# Minibinder mutations against pyroglutamyl-peptidase I

The target is pyroglutamyl-peptidase I from Culicidae.

Target sequence: MPEKIIIVTGFGPFAGHEERNASWEAVKLLPDVFHFRKDAYQLRKYQVPVIYEEVNRILPQIWNQNPDLVVHVGVNGTINTINLEHFSYTFGYSKPDFAQHYLPSDKITLNGKHANEKECAMLKTNLNVERLVKELNLETNVACCCSTNVGNYLCGYIYVKSLDVNQDRTLFVHVPEVNEPYTSEQTMTTIYNVIGKCLEQLAAEHKLS

Starting binder sequence: SLEEEYENLLEYLKEELRKIIKEYGGEYDEEFRIMAKRALGLIAAKHNFYLPWEEAEDIWDEVASKRFGPKALRPR

Here is the predicted structure of the unmutated complex.
Amino acid sequence: MPEKIIIVTGFGPFAGHEERNASWEAVKLLPDVFHFRKDAYQLRKYQVPVIYEEVNRILPQIWNQNPDLVVHVGVNGTINTINLEHFSYTFGYSKPDFAQHYLPSDKITLNGKHANEKECAMLKTNLNVERLVKELNLETNVACCCSTNVGNYLCGYIYVKSLDVNQDRTLFVHVPEVNEPYTSEQTMTTIYNVIGKCLEQLAAEHKLS
Amino acid sequence: SLEEEYENLLEYLKEELRKIIKEYGGEYDEEFRIMAKRALGLIAAKHNFYLPWEEAEDIWDEVASKRFGPKALRPR
Repeated sequence: MPEKIIIVTGFGPFAGHEERNASWEAVKLLPDVFHFRKDAYQLRKYQVPVIYEEVNRILPQIWNQNPDLVVHVGVNGTINTINLEHFSYTFGYSKPDFAQHYLPSDKITLNGKHANEKECAMLKTNLNVERLVKELNLETNVACCCSTNVGNYLCGYIYVKSLDVNQDRTLFVHVPEVNEPYTSEQTMTTIYNVIGKCLEQLAAEHKLS
Repeated sequence: SLEEEYENLLEYLKEELRKIIKEYGGEYDEEFRIMAKRALGLIAAKHNFYLPWEEAEDIWDEVASKRFGPKALRPR
């Protein structure tokens, strides 16, 4: 039987978050096994440096594992809810990363799979973000929102590159600063429930084996 | 087996809900129903299981109707 794998990433330190990153502080608390119905998924956690070349290196390693779901998590210091991002941009990556390196172009080179896309400016997740948010707000004490504001930095970069691989199985979650207002455990529990709700959608669409 | 572990968890959750309702001691209200089901989800997570909301509804309907009567059943 092939392994059932869920991948969750958080980011490492960067400007304004030199001591810790709220995304990794939550992701690192997730369990190593996720039990969904009668199945056990390995939940593999990655801390991604805020470096373009590290994203380029790590993403093939992640996707070559053939995961059923990939959830990228990043911090946004301006929000006070858990935000689920609808889409990411294919352009605008002009800022240097935390190692002061630039991409050779501010546009993302898409693979042949997306060459026929009518919307070259952005890629959307095929997961139903509005339904995820509605159900999470009913089922948890942590406030969630839909968002179209992933940005044009490393959060946007990792999200669009994973969407380019698989729009059905990719989601980005922005989290607020630690204790502003949620503890890392509250944020982790919300990500745990995001995973469960995503698997429910995939199962209902017959996309889990 | 994982299937057996999950079924044991479901029975355990029914017992936990009975305790939650007994400790509550009040009349049925919708806020209590929602809070109780959220608690079942948290208990399941501590045992490394994800409890779907529909399953929490099933547990609630089975256990709570004995204490509160049919008004406690899920709305349609």

Every structure and outcome here comes from computational prediction, not from laboratory measurement.

Round 1. The starting binder takes two mutations, L to A at position 2 and R to Y at position 38, and predicted affinity falls sharply. In the parent, L2 in helix 1 rests against target H35, K38, D39 and A40. R38 in helix 2 hydrogen-bonds to target N141 and the backbone of L138 and T140. Tyrosine probably cannot replace arginine's spread of hydrogen-bond donors, but the variant has no reliable placement on the target, and neither mutation is isolated. Both are dropped.

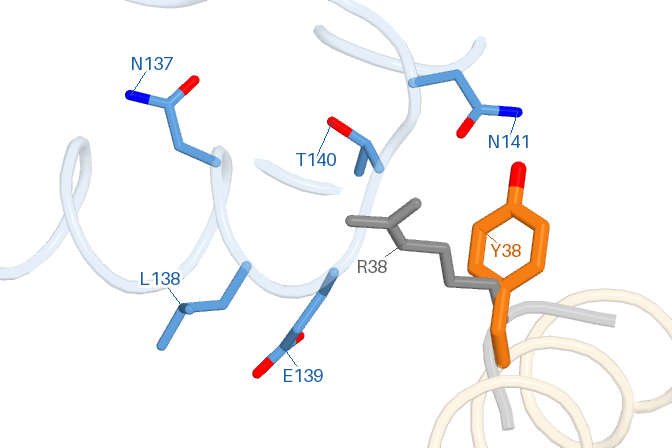
R to Y at binder position 38, with the old side chain in gray, the new one in orange and target N137 to N141 in blue. Only one of the repeated predictions is pictured each time, with dashes for its possible hydrogen bonds; the text goes by what most predictions agree on, which may be fewer bonds.

Round 2. With R to E at position 38 and Y to P at position 50, the design is far less likely to bind, by the model. The parent's Y50, in a loop, lies against target F34, F36, Y192 and G196, hydrogen-bonds to E200 and pairs its backbone with that of H35. Proline lacks both the aromatic ring and a backbone NH, while glutamate would bring a negative charge near target E139. Either could explain why no convincing complex emerges, and the parent stays.

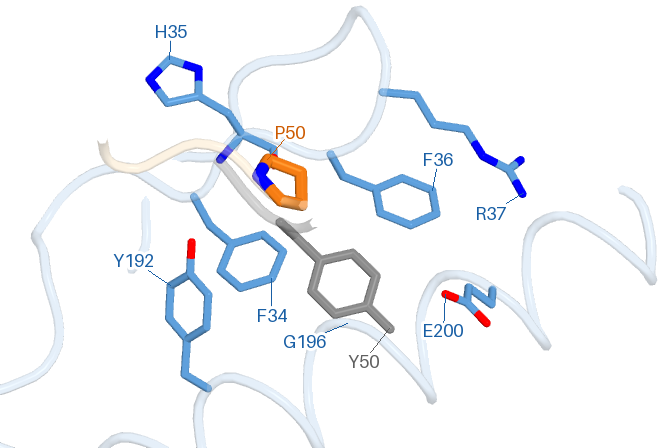
Y to P at binder position 50, laid onto the parent's pose, near target F34, H35, F36, Y192 and E200.

Round 3. Combining L to D at position 2 with R to H at position 38 makes predicted affinity fall steeply. The binder's position becomes uncertain, so only the old contacts offer clues. Aspartate would sit near the like charge of target D39, and histidine may be too short to reach the backbone groups that arginine engages. Neither is kept.

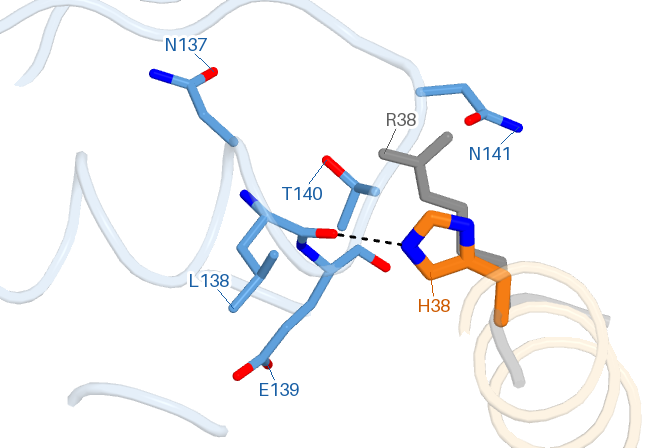
R to H at binder position 38, beside target N137 to N141.

Round 4. L to H at position 42 leaves predicted affinity about the same. The binder's L42, in helix 2, only grazes target T189, and histidine makes no persistent contact. There seems to be little to lose here, and the parent is retained.

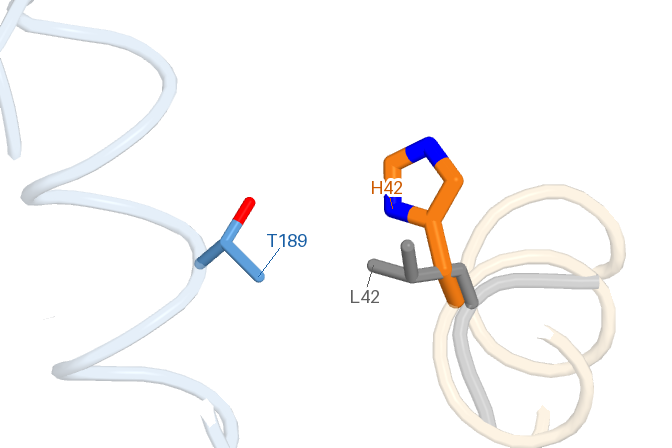
L to H at binder position 42, with target T189.

Round 5. After L to A at position 2 and A to G at position 72, the design is about as likely to bind, by the model. A2 keeps only a faint contact with target K38, and loop position 72 has no lasting contact in either form. Binder N48 gains a backbone hydrogen bond with target H35. Neither mutation is adopted, but the tolerance of alanine points to position 38 as the likelier cause of the fall in round 1.

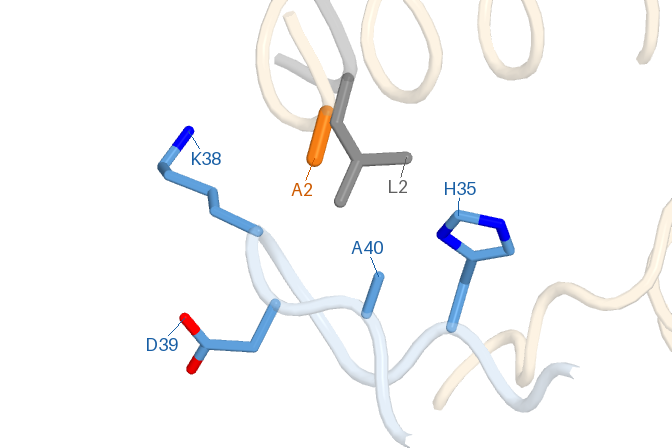
L to A at binder position 2, near target H35, K38, D39 and A40.

Round 6. The mutations are L to Y at position 2 and N to S at position 48, and predicted affinity holds steady. Y2 retains only target H35 among leucine's partners. In the binder's loop, N48 brushes target P31, H35 and Y192, whereas S48 hydrogen-bonds through its backbone to H35 and Y192. The effects may cancel or may each be small. The parent is unchanged.

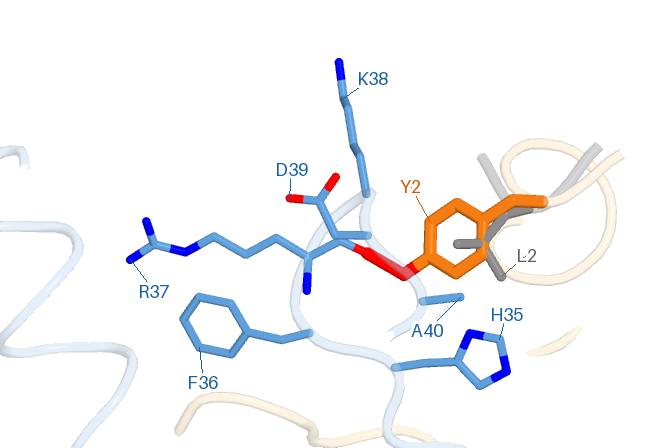
L to Y at binder position 2, alongside target H35 to A40.

Round 7. Y to L at position 50 makes the design less likely to bind, by the model. Leucine keeps the backbone bond with target H35, still meets F34, Y192 and G196, and adds I195, but loses F36 and E200. Elsewhere, binder N48 gains a backbone bond with target H35, while binder L2 loses most of its packing. A branched aliphatic side chain appears to cover this broad patch less well than an aromatic ring. Tyrosine stays.

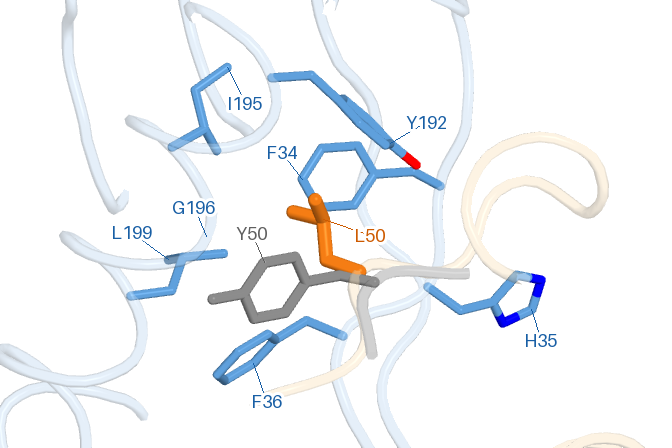
Y to L at binder position 50, among target F34, H35, F36, Y192, I195 and G196.

Round 8. With E to R at position 3, predicted affinity is essentially unchanged. The parent's E3, in helix 1, forms a salt bridge with target K38. Arginine finds no stable partner, and binder L2 also loses touch with that lysine. The ion pair therefore seems to contribute little, as is common where water competes for charged groups. The mutation is set aside.

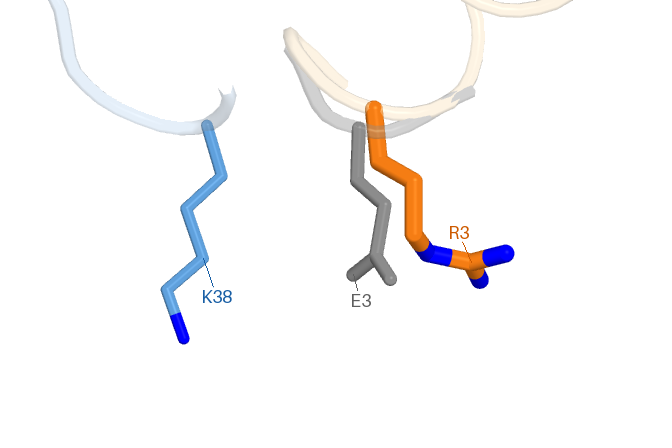
E to R at binder position 3, with target K38.

Round 9. The mutation is H to Y at position 47, and predicted affinity rises. The binder's H47, in helix 2, has no consistent contact, and tyrosine only skims target H35. Neighboring binder N48 gains a backbone hydrogen bond with H35, so tyrosine may help position the loop. That bond also appears in rounds 5 and 7 without a rise, however, so the contacts do not fully explain the result. This variant becomes the parent.

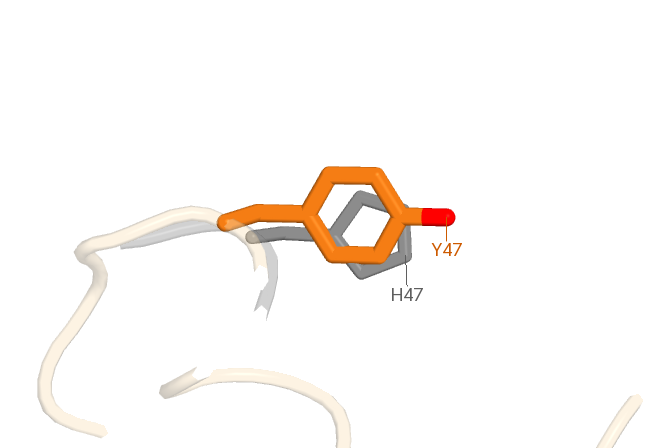
H to Y at binder position 47, with no target residue near enough to be drawn.

Round 10. L to I at position 2 gives a design about as likely to bind as the new parent, by the model. Isoleucine stays against target H35 and K38 but gives up D39 and A40, while binder N48 picks up target P31. The exact shape at position 2 again appears unimportant, and leucine remains.

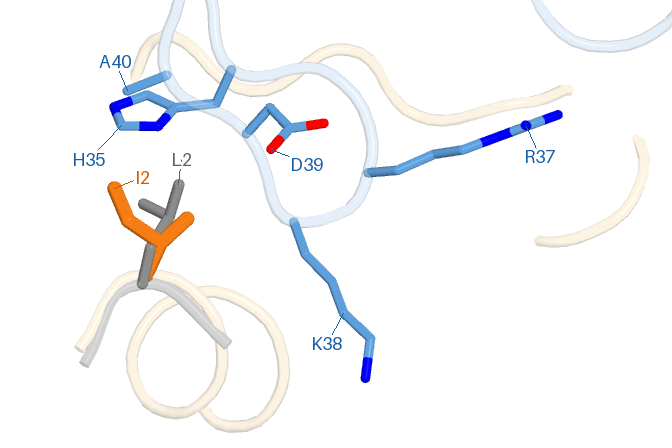
L to I at binder position 2, near target H35, K38, D39 and A40.

Round 11. When R to L at position 38 accompanies Y to F at position 50, predicted affinity falls a long way. No dependable bound arrangement is found. A leucine side chain cannot donate the hydrogen bonds that binder R38 makes to the backbone of target L138 and T140, and phenylalanine lacks the hydroxyl that bonds to target E200. Earlier rounds cast suspicion on position 38, though this pair cannot settle the matter. The parent stands.

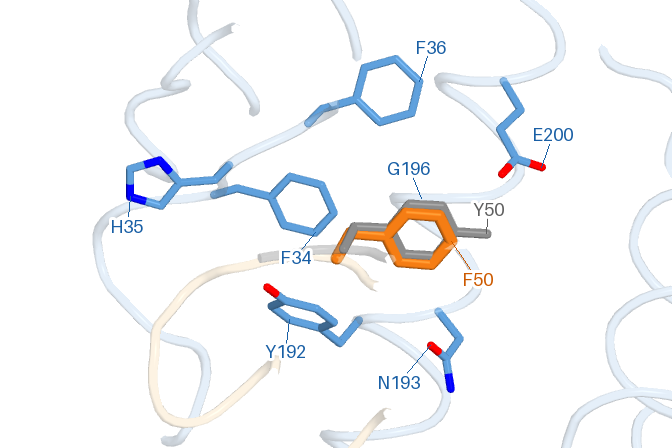
Y to F at binder position 50, among target F34, H35, F36, Y192 and E200.

Round 12. L to T at position 2 brings no appreciable change in predicted affinity. The smaller, more polar threonine still touches target H35, K38 and D39, losing A40, and binder N48 gains contact with target P31. This site does not seem to need a large hydrophobic residue. The mutation is not carried forward.

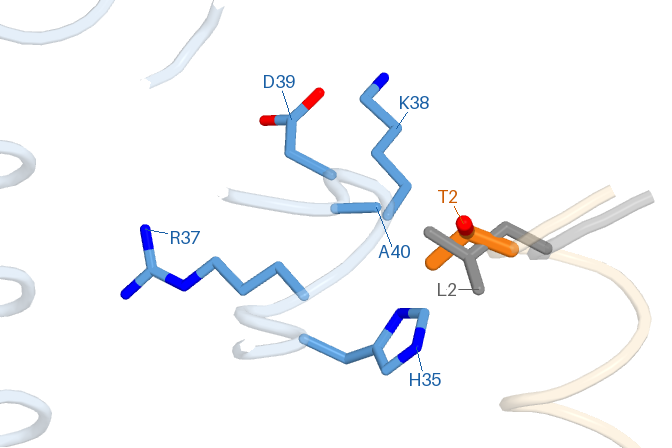
L to T at binder position 2, beside target H35, K38, D39 and A40.

Round 13. With R to H at position 38 alone, the design is less likely to bind, by the model. Arginine bonds to the backbone of target L138 and T140 and lies along E139, T140 and N141, whereas histidine reaches only E139, bonding to its backbone. Binder A45, N48 and W53 lose contacts with target Y192, H35 and L138, respectively. Binder Y6 and P52 newly meet target R37, and P52 also meets F36. These scattered changes suggest that arginine's reach helps seat the whole binder, and R38 is retained.

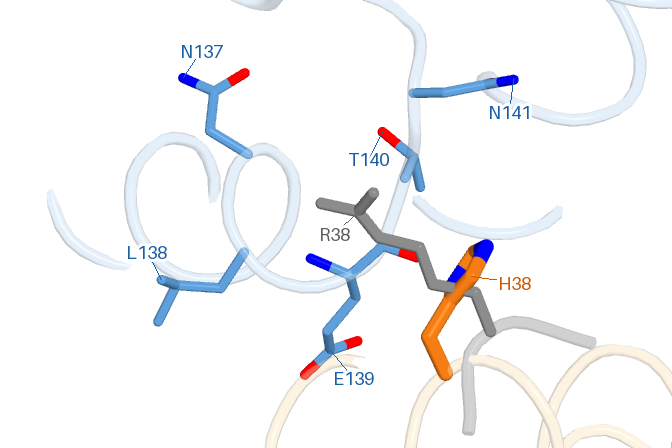
R to H at binder position 38, next to target N137 to N141.

Round 14. F to M at position 49 causes predicted affinity to fall. Both side chains rest on target H35, but this loop residue's backbone hydrogen bond to target Y192 disappears. Binder L2 also leaves target H35, while binder Y6 meets target R37. The rigid ring may hold the loop in shape better than flexible methionine does. The parent keeps F49.

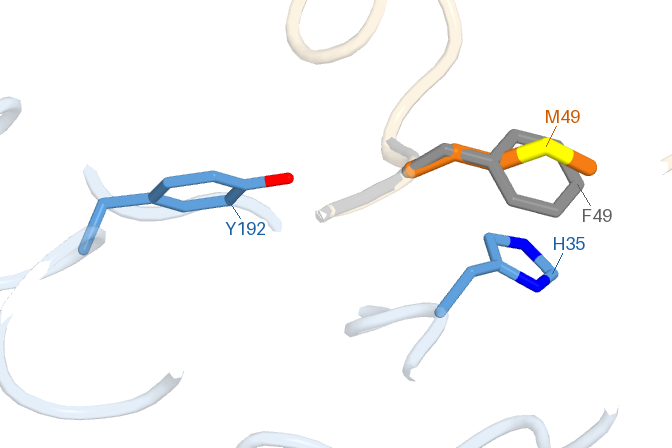
F to M at binder position 49, with target H35 and Y192.

Round 15. Pairing N to M at position 48 with Y to H at position 50 leaves the design much less likely to bind, by the model. In the parent, both residues pair their backbones with target H35, and Y50 covers the patch around target F34, F36 and Y192. Smaller, more polar histidine may suit that patch poorly, but the variant cannot be placed with confidence and methionine could share the blame. Both are discarded.

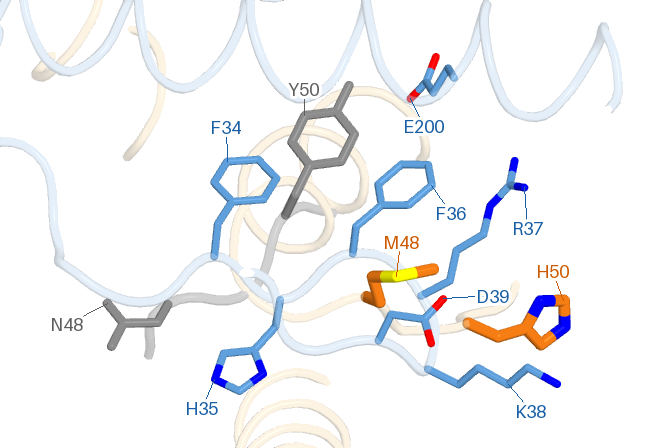
Y to H at binder position 50 and N to M at position 48, laid onto the parent's pose, near target F34 to D39 and E200.

Round 16. A to L at position 45 makes the design more likely to bind, by the model. From helix 2 of the binder, alanine touches only target Y192. Leucine keeps that contact and extends to T189, about one turn away on the same target helix. The larger nonpolar side chain plausibly fills spare room between the helices, and it joins the parent.

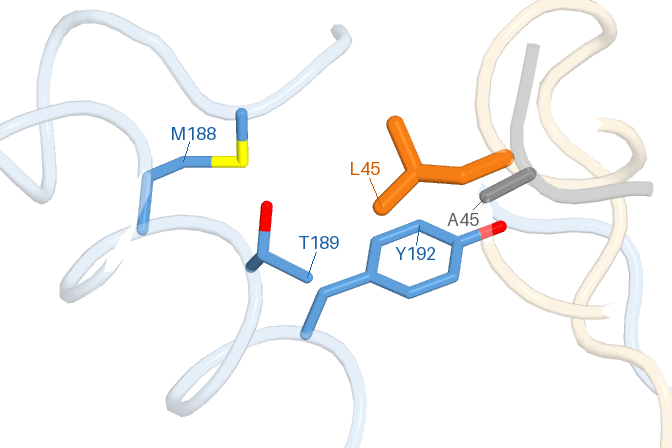
A to L at binder position 45, near target M188, T189 and Y192.

Round 17. With Y to F at position 50 and A to S at position 72, predicted affinity rises. F50 gives up the hydrogen bond to target E200 but preserves tyrosine's packing and its backbone bonds to target H35 and Y192. Position 72 still makes no sustained contact, and binder R38 adds a bond to the backbone of target N137. The hydroxyl thus looks dispensable, which further implicates the loss of arginine in round 11. Neither mutation can be credited alone, and both are kept.

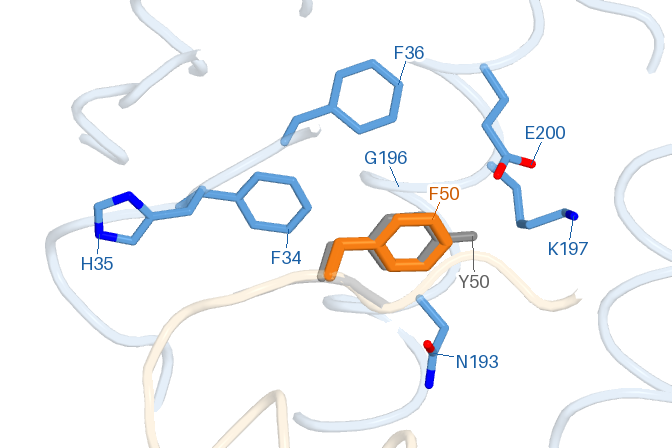
Y to F at binder position 50, among target F34, H35, F36, G196 and E200.

The best design is that of round 17, with predicted affinity far above the start. It carries H to Y at position 47, A to L at position 45, Y to F at position 50 and A to S at position 72.

Final binder sequence: SLEEEYENLLEYLKEELRKIIKEYGGEYDEEFRIMAKRALGLIALKYNFFLPWEEAEDIWDEVASKRFGPKSLRPR

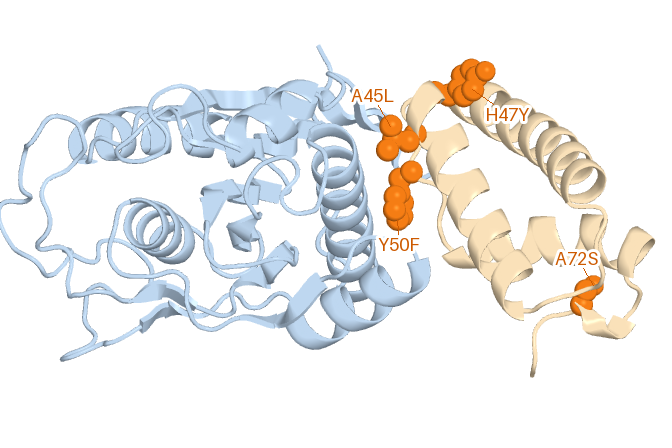
The final complex, with the target in pale blue, the binder in pale orange and side chains that differ from the start as orange spheres.

Against this target, the predictions favor two main anchors. One is arginine at binder position 38, a long hydrogen-bond donor reaching the backbone of target N137, L138 and T140. Every variant lacking it fares worse, although only histidine is tested alone. The other is the binder loop at positions 48 to 50, whose backbone bonds to target H35 and Y192. It does best with phenylalanine at 49 and a large aromatic ring at 50, set against target F34, F36, Y192 and G196.

Around these anchors, the predictions prefer leucine at binder position 45, against target T189 and Y192, and tyrosine at 47, for less clear reasons. Binder W53 lies against target L138 and E139 but is never varied. Binder positions 2, 3 and 42 tolerate changes without a predicted gain. The mutations to avoid are replacing R38, putting methionine at 49 or leucine at 50, and, on the weaker evidence of paired mutations, putting proline or histidine at 50.